Antibody substitutions against the molybdopterin synthase sulfur carrier subunit

The target is the molybdopterin synthase sulfur carrier subunit from an FCB group bacterium: MEKTITVTVRCFSLVSDALGKSAFELDLPHGATAKLVLEKVRERMPAELNALPIRIAVNQEYILGDAELQHQDEVALIPPVSGG

The starting antibody Fv, numbered sequentially along each chain: VH: EVQLVESGGGVVQPGRSLRLSCAASGFTFSKHFMHWVRQAPGRGLEWVAVISQGGSDTHYVDSVKGRFTISRDNSKNTLYLQMNSLRAEDTAVYFCASELSPSRWTLAYWGQGTLVTVSS VL: DIQMTQSPSSLSASVGDRVTITCRASQSIYSQLNWYQQKPGKAPNLLIFAASRLQSGVPSRFSGSGSGTEFTLTISSLQPEDFAAYYCLQGYNLPWTFGQGTRLEIK

Structure prediction before any mutation:
Amino acid sequence: MEKTITVTVRCFSLVSDALGKSAFELDLPHGATAKLVLEKVRERMPAELNALPIRIAVNQEYILGDAELQHQDEVALIPPVSGG
Amino acid sequence: EVQLVESGGGVVQPGRSLRLSCAASGFTFSKHFMHWVRQAPGRGLEWVAVISQGGSDTHYVDSVKGRFTISRDNSKNTLYLQMNSLRAEDTAVYFCASELSPSRWTLAYWGQGTLVTVSS
Amino acid sequence: DIQMTQSPSSLSASVGDRVTITCRASQSIYSQLNWYQQKPGKAPNLLIFAASRLQSGVPSRFSGSGSGTEFTLTISSLQPEDFAAYYCLQGYNLPWTFGQGTRLEIK
Repeated sequence: MEKTITVTVRCFSLVSDALGKSAFELDLPHGATAKLVLEKVRERMPAELNALPIRIAVNQEYILGDAELQHQDEVALIPPVSGG
Repeated sequence: EVQLVESGGGVVQPGRSLRLSCAASGFTFSKHFMHWVRQAPGRGLEWVAVISQGGSDTHYVDSVKGRFTISRDNSKNTLYLQMNSLRAEDTAVYFCASELSPSRWTLAYWGQGTLVTVSS
Repeated sequence: DIQMTQSPSSLSASVGDRVTITCRASQSIYSQLNWYQQKPGKAPNLLIFAASRLQSGVPSRFSGSGSGTEFTLTISSLQPEDFAAYYCLQGYNLPWTFGQGTRLEIK
């Protein structure tokens, strides 16, 4: 009884620069959370950005902790404004 | 022009309750994280609480957990702080504050505050 | 919780002086450090965000620097309106925490 969900990941600023993309789809197991999305994105980023604090929004609503995702959710990863 | 106006402060005895309100105008209230910050007379600033844009996610400083509840009504552009079981150490001016942008992680807009005095 | 230690706690200076106020975090906060000015009976005003970014409308004599755990606010040439209290705020982790404050007084 395996189900996957697909979410859209939207990347901004330093995150989009590091990945070379502003958006992509991600297949995840059922029960996956917003923090798992962030972990997978961090795996693709340069190591010097591993501690970059990133704010997460799910369906245009920012969260303070974590959130379980549903199929077709949109997950936005917003880094802080930077000195560049 | 952004305005935040707090109300509901006053003098109350320990153990009593107060509800503070913060009326917002001049920006899209529902798109901003909202915070409460307090300042005891002659003392420094203390961050108290934050609430997410839709009101479903909150966080508090430890000293008020279980006693204070932050909430919002986006249809009325109003932020609230319900303060129960008040103690003398809760005596302070209470400011509401708004983040300008989720990417700045800062309190850009502030009200002028409302005084709460908890005294026997 | 992240502790923010601000120094000095008070400072006397003359108009035209250069002053520096420091803020130390108990752990790295990246560049998520804000500086506020507060005059008696008033709400704080944002001066600096992201450690070094000047808020719109703030005079250029104010500047911020630092990252990680050590941060400074500099006023290059004090004006009469700069005598106030100054606070740093970390916006890295909840609960957000302020430094204890620095009172800048006229000599």

All structures and effects described here are computational predictions, with no binding measurements behind them.

Step 1 is H:p.Phe33Trp in CDR-H1 (H: and L: mark the antibody's heavy and light chains; target residues have no prefix). If this substitution were made, binding would probably be compromised. H:Phe33 rests against target Arg55, Tyr62 and Leu64, whereas the tryptophan variant has no reliably predicted binding arrangement. Both side chains are aromatic, so the larger indole may simply fit this site poorly. The starting design remains the parent sequence.

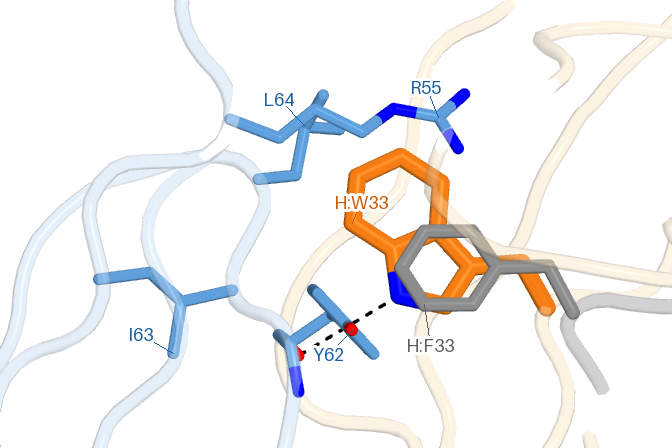
H:p.Phe33Trp beside target Arg55, Tyr62, Ile63 and Leu64, with the old side chain gray, the new one orange and target residues blue. Each close-up shows one of several predicted models, with close polar atoms joined by dashes; the discussion ignores those that don't recur across predictions.

In step 2 it is H:p.Phe33Gly with L:p.Ala50Thr whose consequences are modelled: binding worsens sharply. Glycine removes the ring that meets Arg55, Tyr62 and Leu64, while threonine enlarges a CDR-L2 residue that only grazes target Val81. The variant cannot be placed with confidence. Lost aromatic packing is the likelier cause, though the pair does not separate the two effects, and neither substitution is kept.

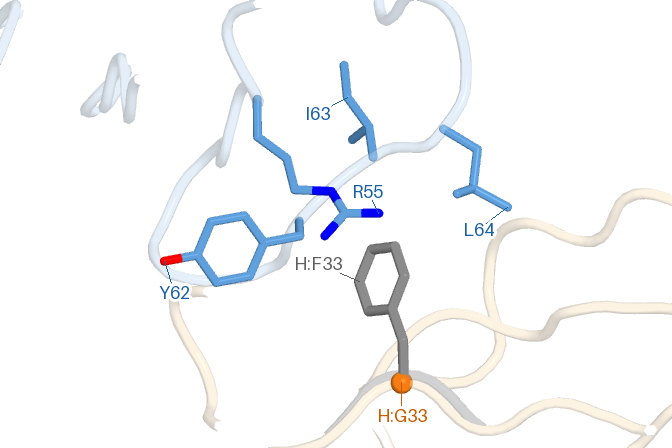
H:p.Phe33Gly laid onto the parent's pose, with target Arg55, Tyr62, Ile63 and Leu64.

Step 3 checks H:p.Gly54Phe and L:p.Arg53Ala in silico, and they look like a major downgrade. In the parent, the backbone of H:Gly54 in CDR-H2 hydrogen-bonds to target Glu61, and L:Arg53 in CDR-L2 bonds to the backbone of target Ser82. No dependable pose emerges for the variant. A hydrophobic ring beside a carboxylate could be costly, as could losing arginine's long hydrogen-bond donor. The parent sequence stands.

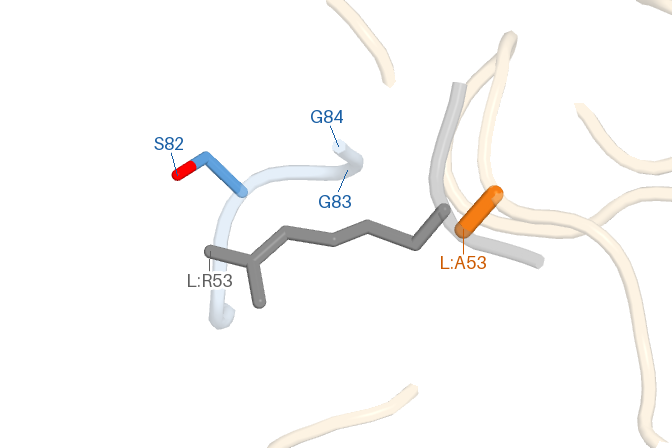
L:p.Arg53Ala near target Ser82, Gly83 and Gly84.

In step 4, L:p.Gln32Met with L:p.Tyr92Ile is expected to weaken binding. L:Gln32 in CDR-L1 lies against target Pro53 and Pro80, and L:Tyr92 in CDR-L3 also covers Pro53. Aromatic rings pack well against proline, which a branched isoleucine may not reproduce. The new contacts are too uncertain to confirm this or to blame either substitution, and the pair is dropped.

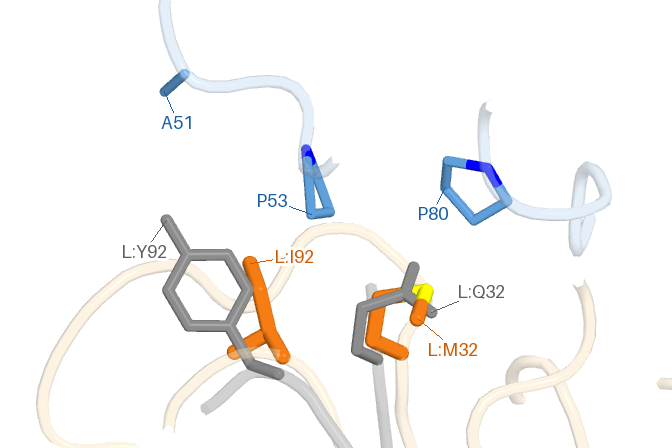
L:p.Gln32Met and L:p.Tyr92Ile around target Ala51, Pro53 and Pro80.

At step 5, it would seem that H:p.Phe33Met with H:p.Ser103Pro leaves predicted affinity lower. Methionine replaces the flat ring at Arg55, Tyr62 and Leu64 with a flexible chain. H:Ser103 in CDR-H3 shares a backbone-to-backbone hydrogen bond with target Val81, which proline could disturb because it lacks an amide hydrogen and restricts the loop. With no trustworthy pose, both explanations stay open. The parent is unchanged.

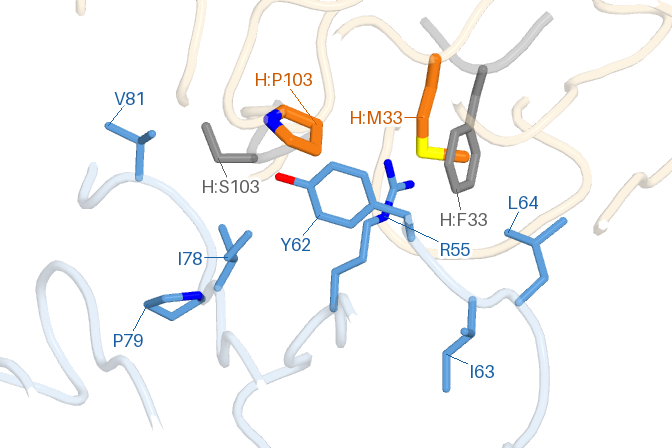
H:p.Phe33Met and H:p.Ser103Pro with target residues including Arg55, Tyr62, Leu64 and Val81.

For step 6, introduce H:p.Ser56Arg and what you get is a predicted improvement in binding. This CDR-H2 serine has no consistent contact with the target, while arginine just reaches Glu61. The touch is light, so attraction between opposite charges is a more plausible explanation than packing. The gain comes even though H:Asp57 loses its hydrogen bond to the backbone of target Gly65. H:Arg56 joins the parent sequence.

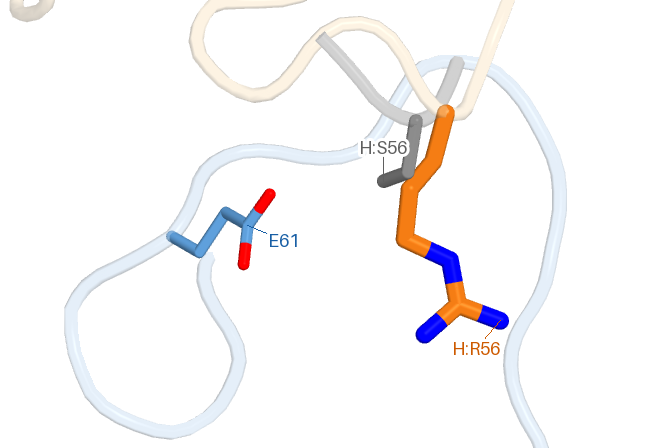
H:p.Ser56Arg near target Glu61.

Step 7 combines H:p.Phe33Trp and L:p.Gln32Tyr. If both were made, binding would probably be severely compromised. They add bulk at two occupied sites, one against Arg55, Tyr62 and Leu64 and the other against Pro53 and Pro80, and the modelled complex becomes unreliable. Tryptophan is already unfavorable alone; tyrosine may add to the penalty, although the parent differs from that of step 1. Neither is retained.

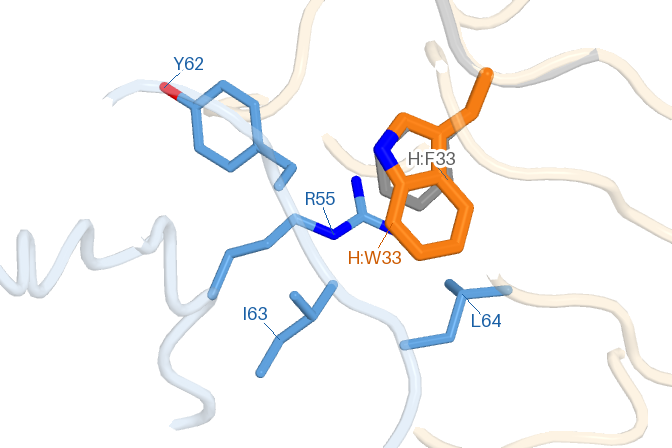
H:p.Phe33Trp superimposed on the parent's pose, with target Arg55, Tyr62, Ile63 and Leu64.

In step 8 it is the CDR-H3 pair H:p.Ser103Ala and H:p.Trp105Tyr whose effect is computed: binding roughly holds. Alanine keeps the backbone bond to Val81, which needs no serine hydroxyl. Tyrosine preserves tryptophan's packing against target Pro53, Arg55 and Pro80, gives up Ile54 and adds a hydrogen bond to the Arg55 backbone. Elsewhere, L:Tyr30 gains contact with target Ala51 and H:Phe33 loses contact with Arg55. These exchanges appear to cancel, and the parent stays as it is.

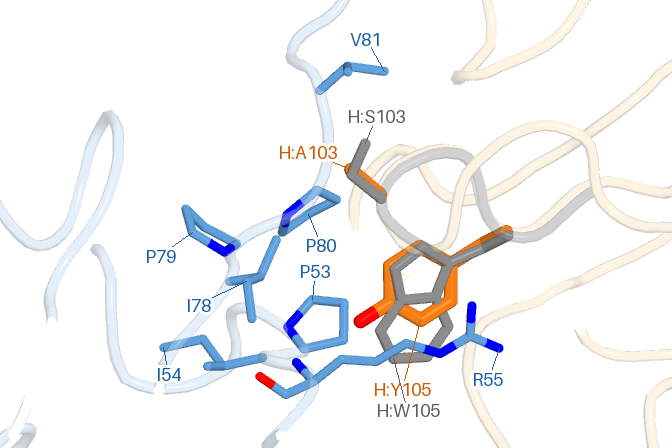
H:p.Trp105Tyr and H:p.Ser103Ala with target residues including Pro53, Ile54, Arg55, Pro80 and Val81.

Step 9 tests H:p.Asp57Phe and L:p.Tyr92His in silico; the result looks like a large downgrade. H:Asp57 in CDR-H2 both touches target Leu64 and hydrogen-bonds to its backbone, a bond that a phenyl ring cannot make. L:Tyr92 covers Pro53 and bonds to the Ala51 backbone, which the shorter histidine might not reach. The variant's placement is unresolved, so these losses are inferred. Both substitutions are discarded.

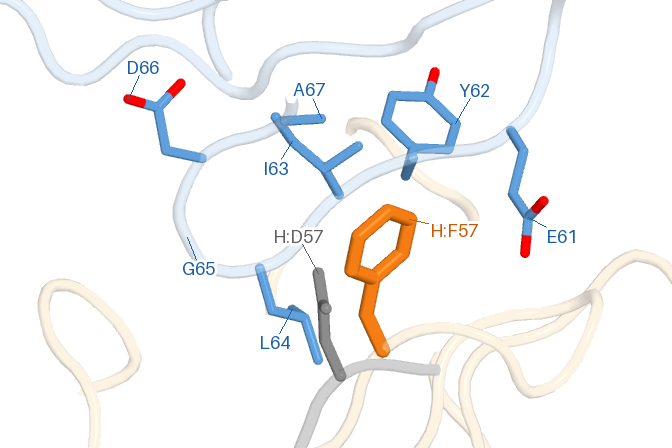
H:p.Asp57Phe beside the target loop from Glu61 to Ala67.

In step 10, L:p.Gln32Met with L:p.Asn93Asp is expected to improve binding. Methionine meets Pro53 and Pro80 just as glutamine does, and its nonpolar chain may suit those rings better. Position L:93 in CDR-L3 makes no lasting target contact as either asparagine or aspartate. Nearby, L:Tyr30 gains hydrogen bonds to the backbones of target Glu48 and Ala51 and shifts its packing from Pro53 to Ala51, while H:Trp105 loses Ile54. Neither substitution can take sole credit, and both enter the parent sequence. That methionine is accommodated here also points suspicion at the isoleucine in step 4.

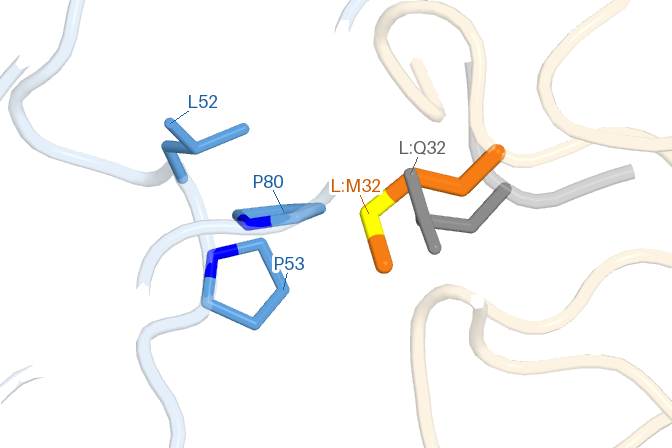
L:p.Gln32Met with target Leu52, Pro53 and Pro80.

At step 11, it would seem that L:p.Ser52Asn with L:p.Arg53Lys leaves modelled affinity much lower. Both sit in CDR-L2, by the target's C-terminal tail. Serine's hydrogen bond to the Gly84 backbone gives way to an asparagine that touches Gly83 and bonds to its backbone. Lysine keeps the Ser82 bond and adds contact with Val81. Further off, H:Asp57 gains target Ile63, but H:Arg104 loses Val81 and L:Tyr30 loses its bonds to Glu48 and Ala51. The local contacts do not explain so large a drop, though the distant losses may contribute. The pair is not kept.

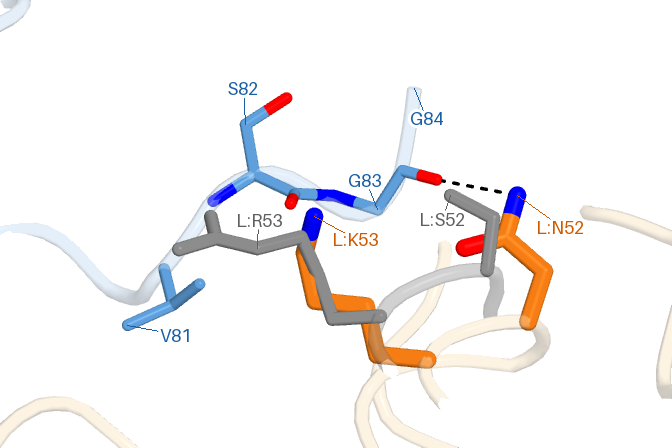
L:p.Arg53Lys and L:p.Ser52Asn along target Val81, Ser82, Gly83 and Gly84.

For step 12, introduce H:p.Phe33Asp and L:p.Tyr92Trp and what you get is a steep decline in predicted binding. Aspartate might seem a partner for Arg55, but it cannot replace the ring's packing against Tyr62 and Leu64, and burying a charge is costly. Tryptophan brings more bulk to Pro53 and lacks the tyrosine hydroxyl that can bond to Ala51. No convincing pose is available to distinguish these possibilities, and the parent carries on.

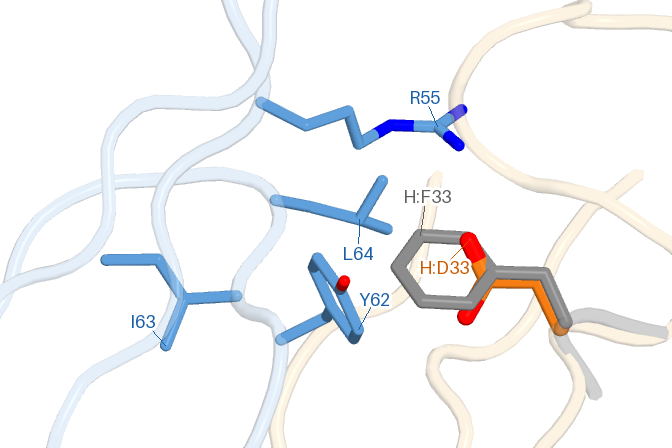
H:p.Phe33Asp overlaid on the parent's pose, with target Arg55, Tyr62, Ile63 and Leu64.

Step 13 pairs H:p.Phe33Met with H:p.Ser103Gly. If these were made, binding would probably suffer badly. Methionine still reaches Tyr62 and Leu64 but misses Arg55, while glycine retains the backbone bond to Val81. H:Pro102 loses its backbone hydrogen bond to Arg55, H:Arg104 its contact with Val81, and L:Tyr30 its bond to Glu48. New bonds to Glu61 from H:Ser52 and H:Gly54 apparently do not compensate. A weaker hold on Arg55 and a more flexible CDR-H3 could both matter. The parent is retained.

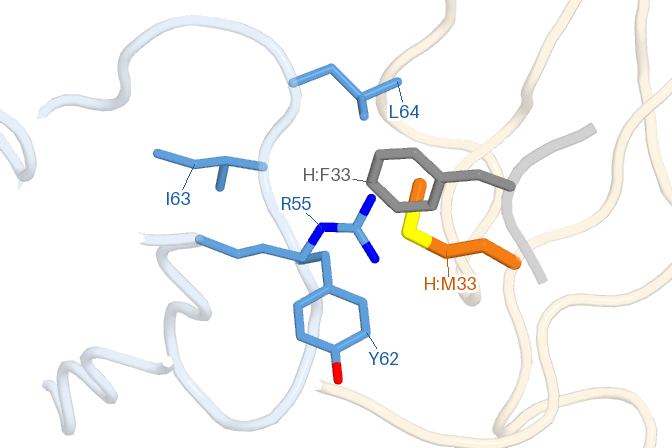
H:p.Phe33Met beside target Arg55, Tyr62, Ile63 and Leu64.

In step 14 it is H:p.Arg104Gln with L:p.Arg53His whose consequences are predicted: binding stays about level. In CDR-H3, arginine's packing against Val81 dwindles to a glancing touch from glutamine. Histidine maintains the Ser82 backbone bond and adds contacts with Val81 and Gly83. L:Ala50 takes over from L:Phe49 against Val81, and H:Asp57 regains its bond to Gly65. The tail seems to accept some rearrangement, but without a clear gain the parent sequence does not change.

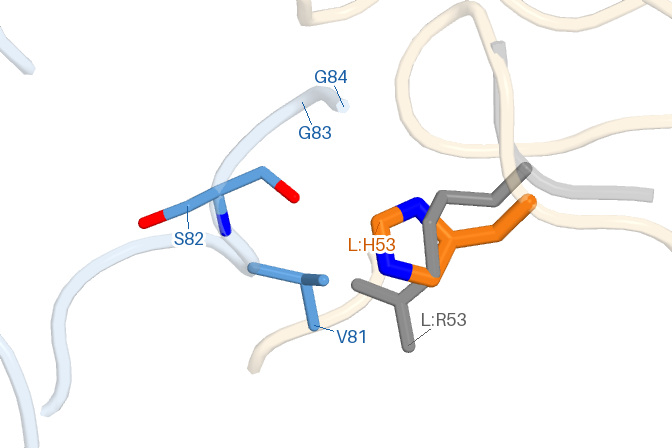
L:p.Arg53His with target Val81, Ser82, Gly83 and Gly84.

Step 15 checks H:p.Asp57Leu in silico, and it looks like a severe downgrade. Aspartate lies against Leu64 and accepts a hydrogen bond from its backbone; with leucine, the antibody has no well-defined placement. Leucine is similarly branched but has no side-chain acceptor, which suggests that the polar bond matters more here than extra hydrophobic surface. That reading also fits the phenylalanine in step 9. H:Asp57 stays.

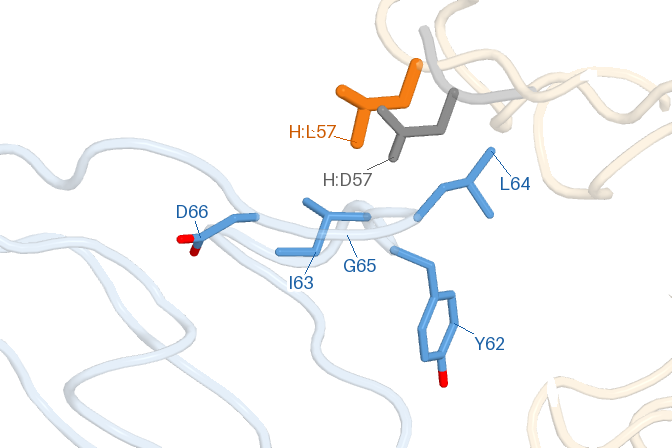
H:p.Asp57Leu beside the target loop from Tyr62 to Asp66.

In step 16, H:p.Ser52Thr with H:p.Gly54Arg is expected to improve binding. Within CDR-H2, serine only brushes Tyr62 and Leu64, whereas threonine, with its extra methyl group, settles against Leu64. Arginine turns glycine's marginal contact with Glu61 into packing and puts another positive charge by that carboxylate. H:Arg56 now lies against Glu61 and Ile63, and H:Asp57 also gains Ile63, although H:Gln53 loses its bond to the Tyr62 backbone. Closer fit and complementary charge may both contribute, and the two substitutions are carried forward together.

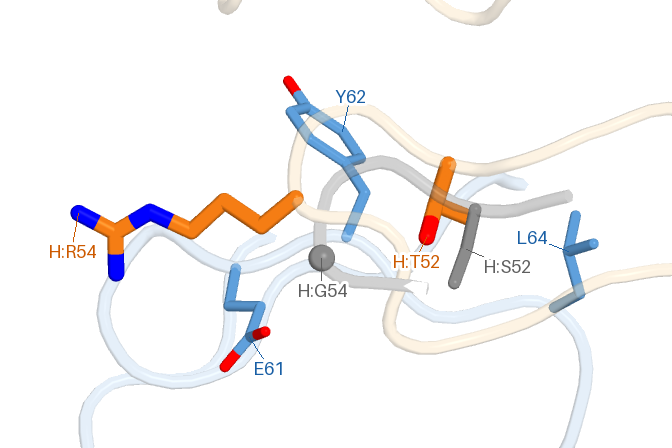
H:p.Ser52Thr and H:p.Gly54Arg with target Glu61, Tyr62 and Leu64.

The best design overall carries H:p.Ser52Thr, H:p.Gly54Arg, H:p.Ser56Arg, L:p.Gln32Met and L:p.Asn93Asp. Its interface is confidently modelled, and it is predicted to bind far better than the start: VH: EVQLVESGGGVVQPGRSLRLSCAASGFTFSKHFMHWVRQAPGRGLEWVAVITQRGRDTHYVDSVKGRFTISRDNSKNTLYLQMNSLRAEDTAVYFCASELSPSRWTLAYWGQGTLVTVSS VL: DIQMTQSPSSLSASVGDRVTITCRASQSIYSMLNWYQQKPGKAPNLLIFAASRLQSGVPSRFSGSGSGTEFTLTISSLQPEDFAAYYCLQGYDLPWTFGQGTRLEIK

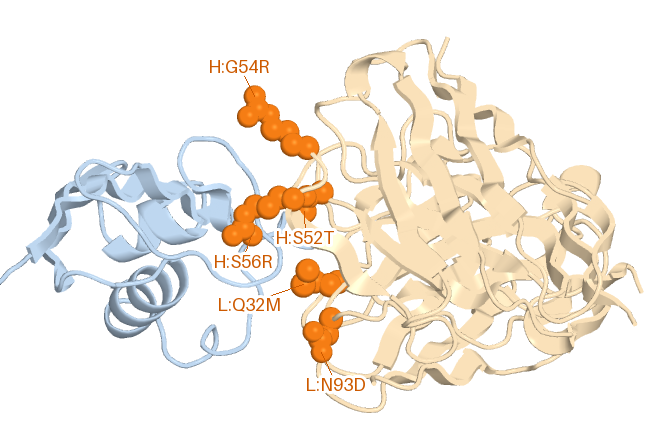
The whole final complex, with the target pale blue, the antibody pale orange and side chains that differ from the start as orange spheres.

For this target, the predictions favor keeping phenylalanine at H:33 against Arg55, Tyr62 and Leu64. Target Arg55 is further held by a salt bridge from H:Glu99, the backbone of H:Pro102 and an aromatic ring at H:105, where tryptophan or tyrosine appears to serve. Around target Pro53 and Pro80, they favor that same ring together with L:Met32 (adopted alongside L:Asp93) and L:Tyr92, while L:Tyr30 bonds to the neighboring loop backbone.

In CDR-H2, they favor arginine near target Glu61, shown alone at H:56 and jointly with H:Thr52 at H:54, and an aspartate at H:57 to meet the backbone of Leu64 and Gly65. The target's tail is best served by a backbone bond from serine or alanine at H:103 to Val81 and a hydrogen-bonding side chain at L:53 for Ser82, though that bond alone guarantees little.

The clearest things to avoid are a hydrophobic residue at H:57 and tryptophan at H:33. Other replacements of H:Phe33, replacements of L:Tyr92, glycine or proline at H:103, and the seemingly conservative combination of L:Asn52 with L:Lys53 are also disfavored in the predictions, but on the evidence of paired substitutions only.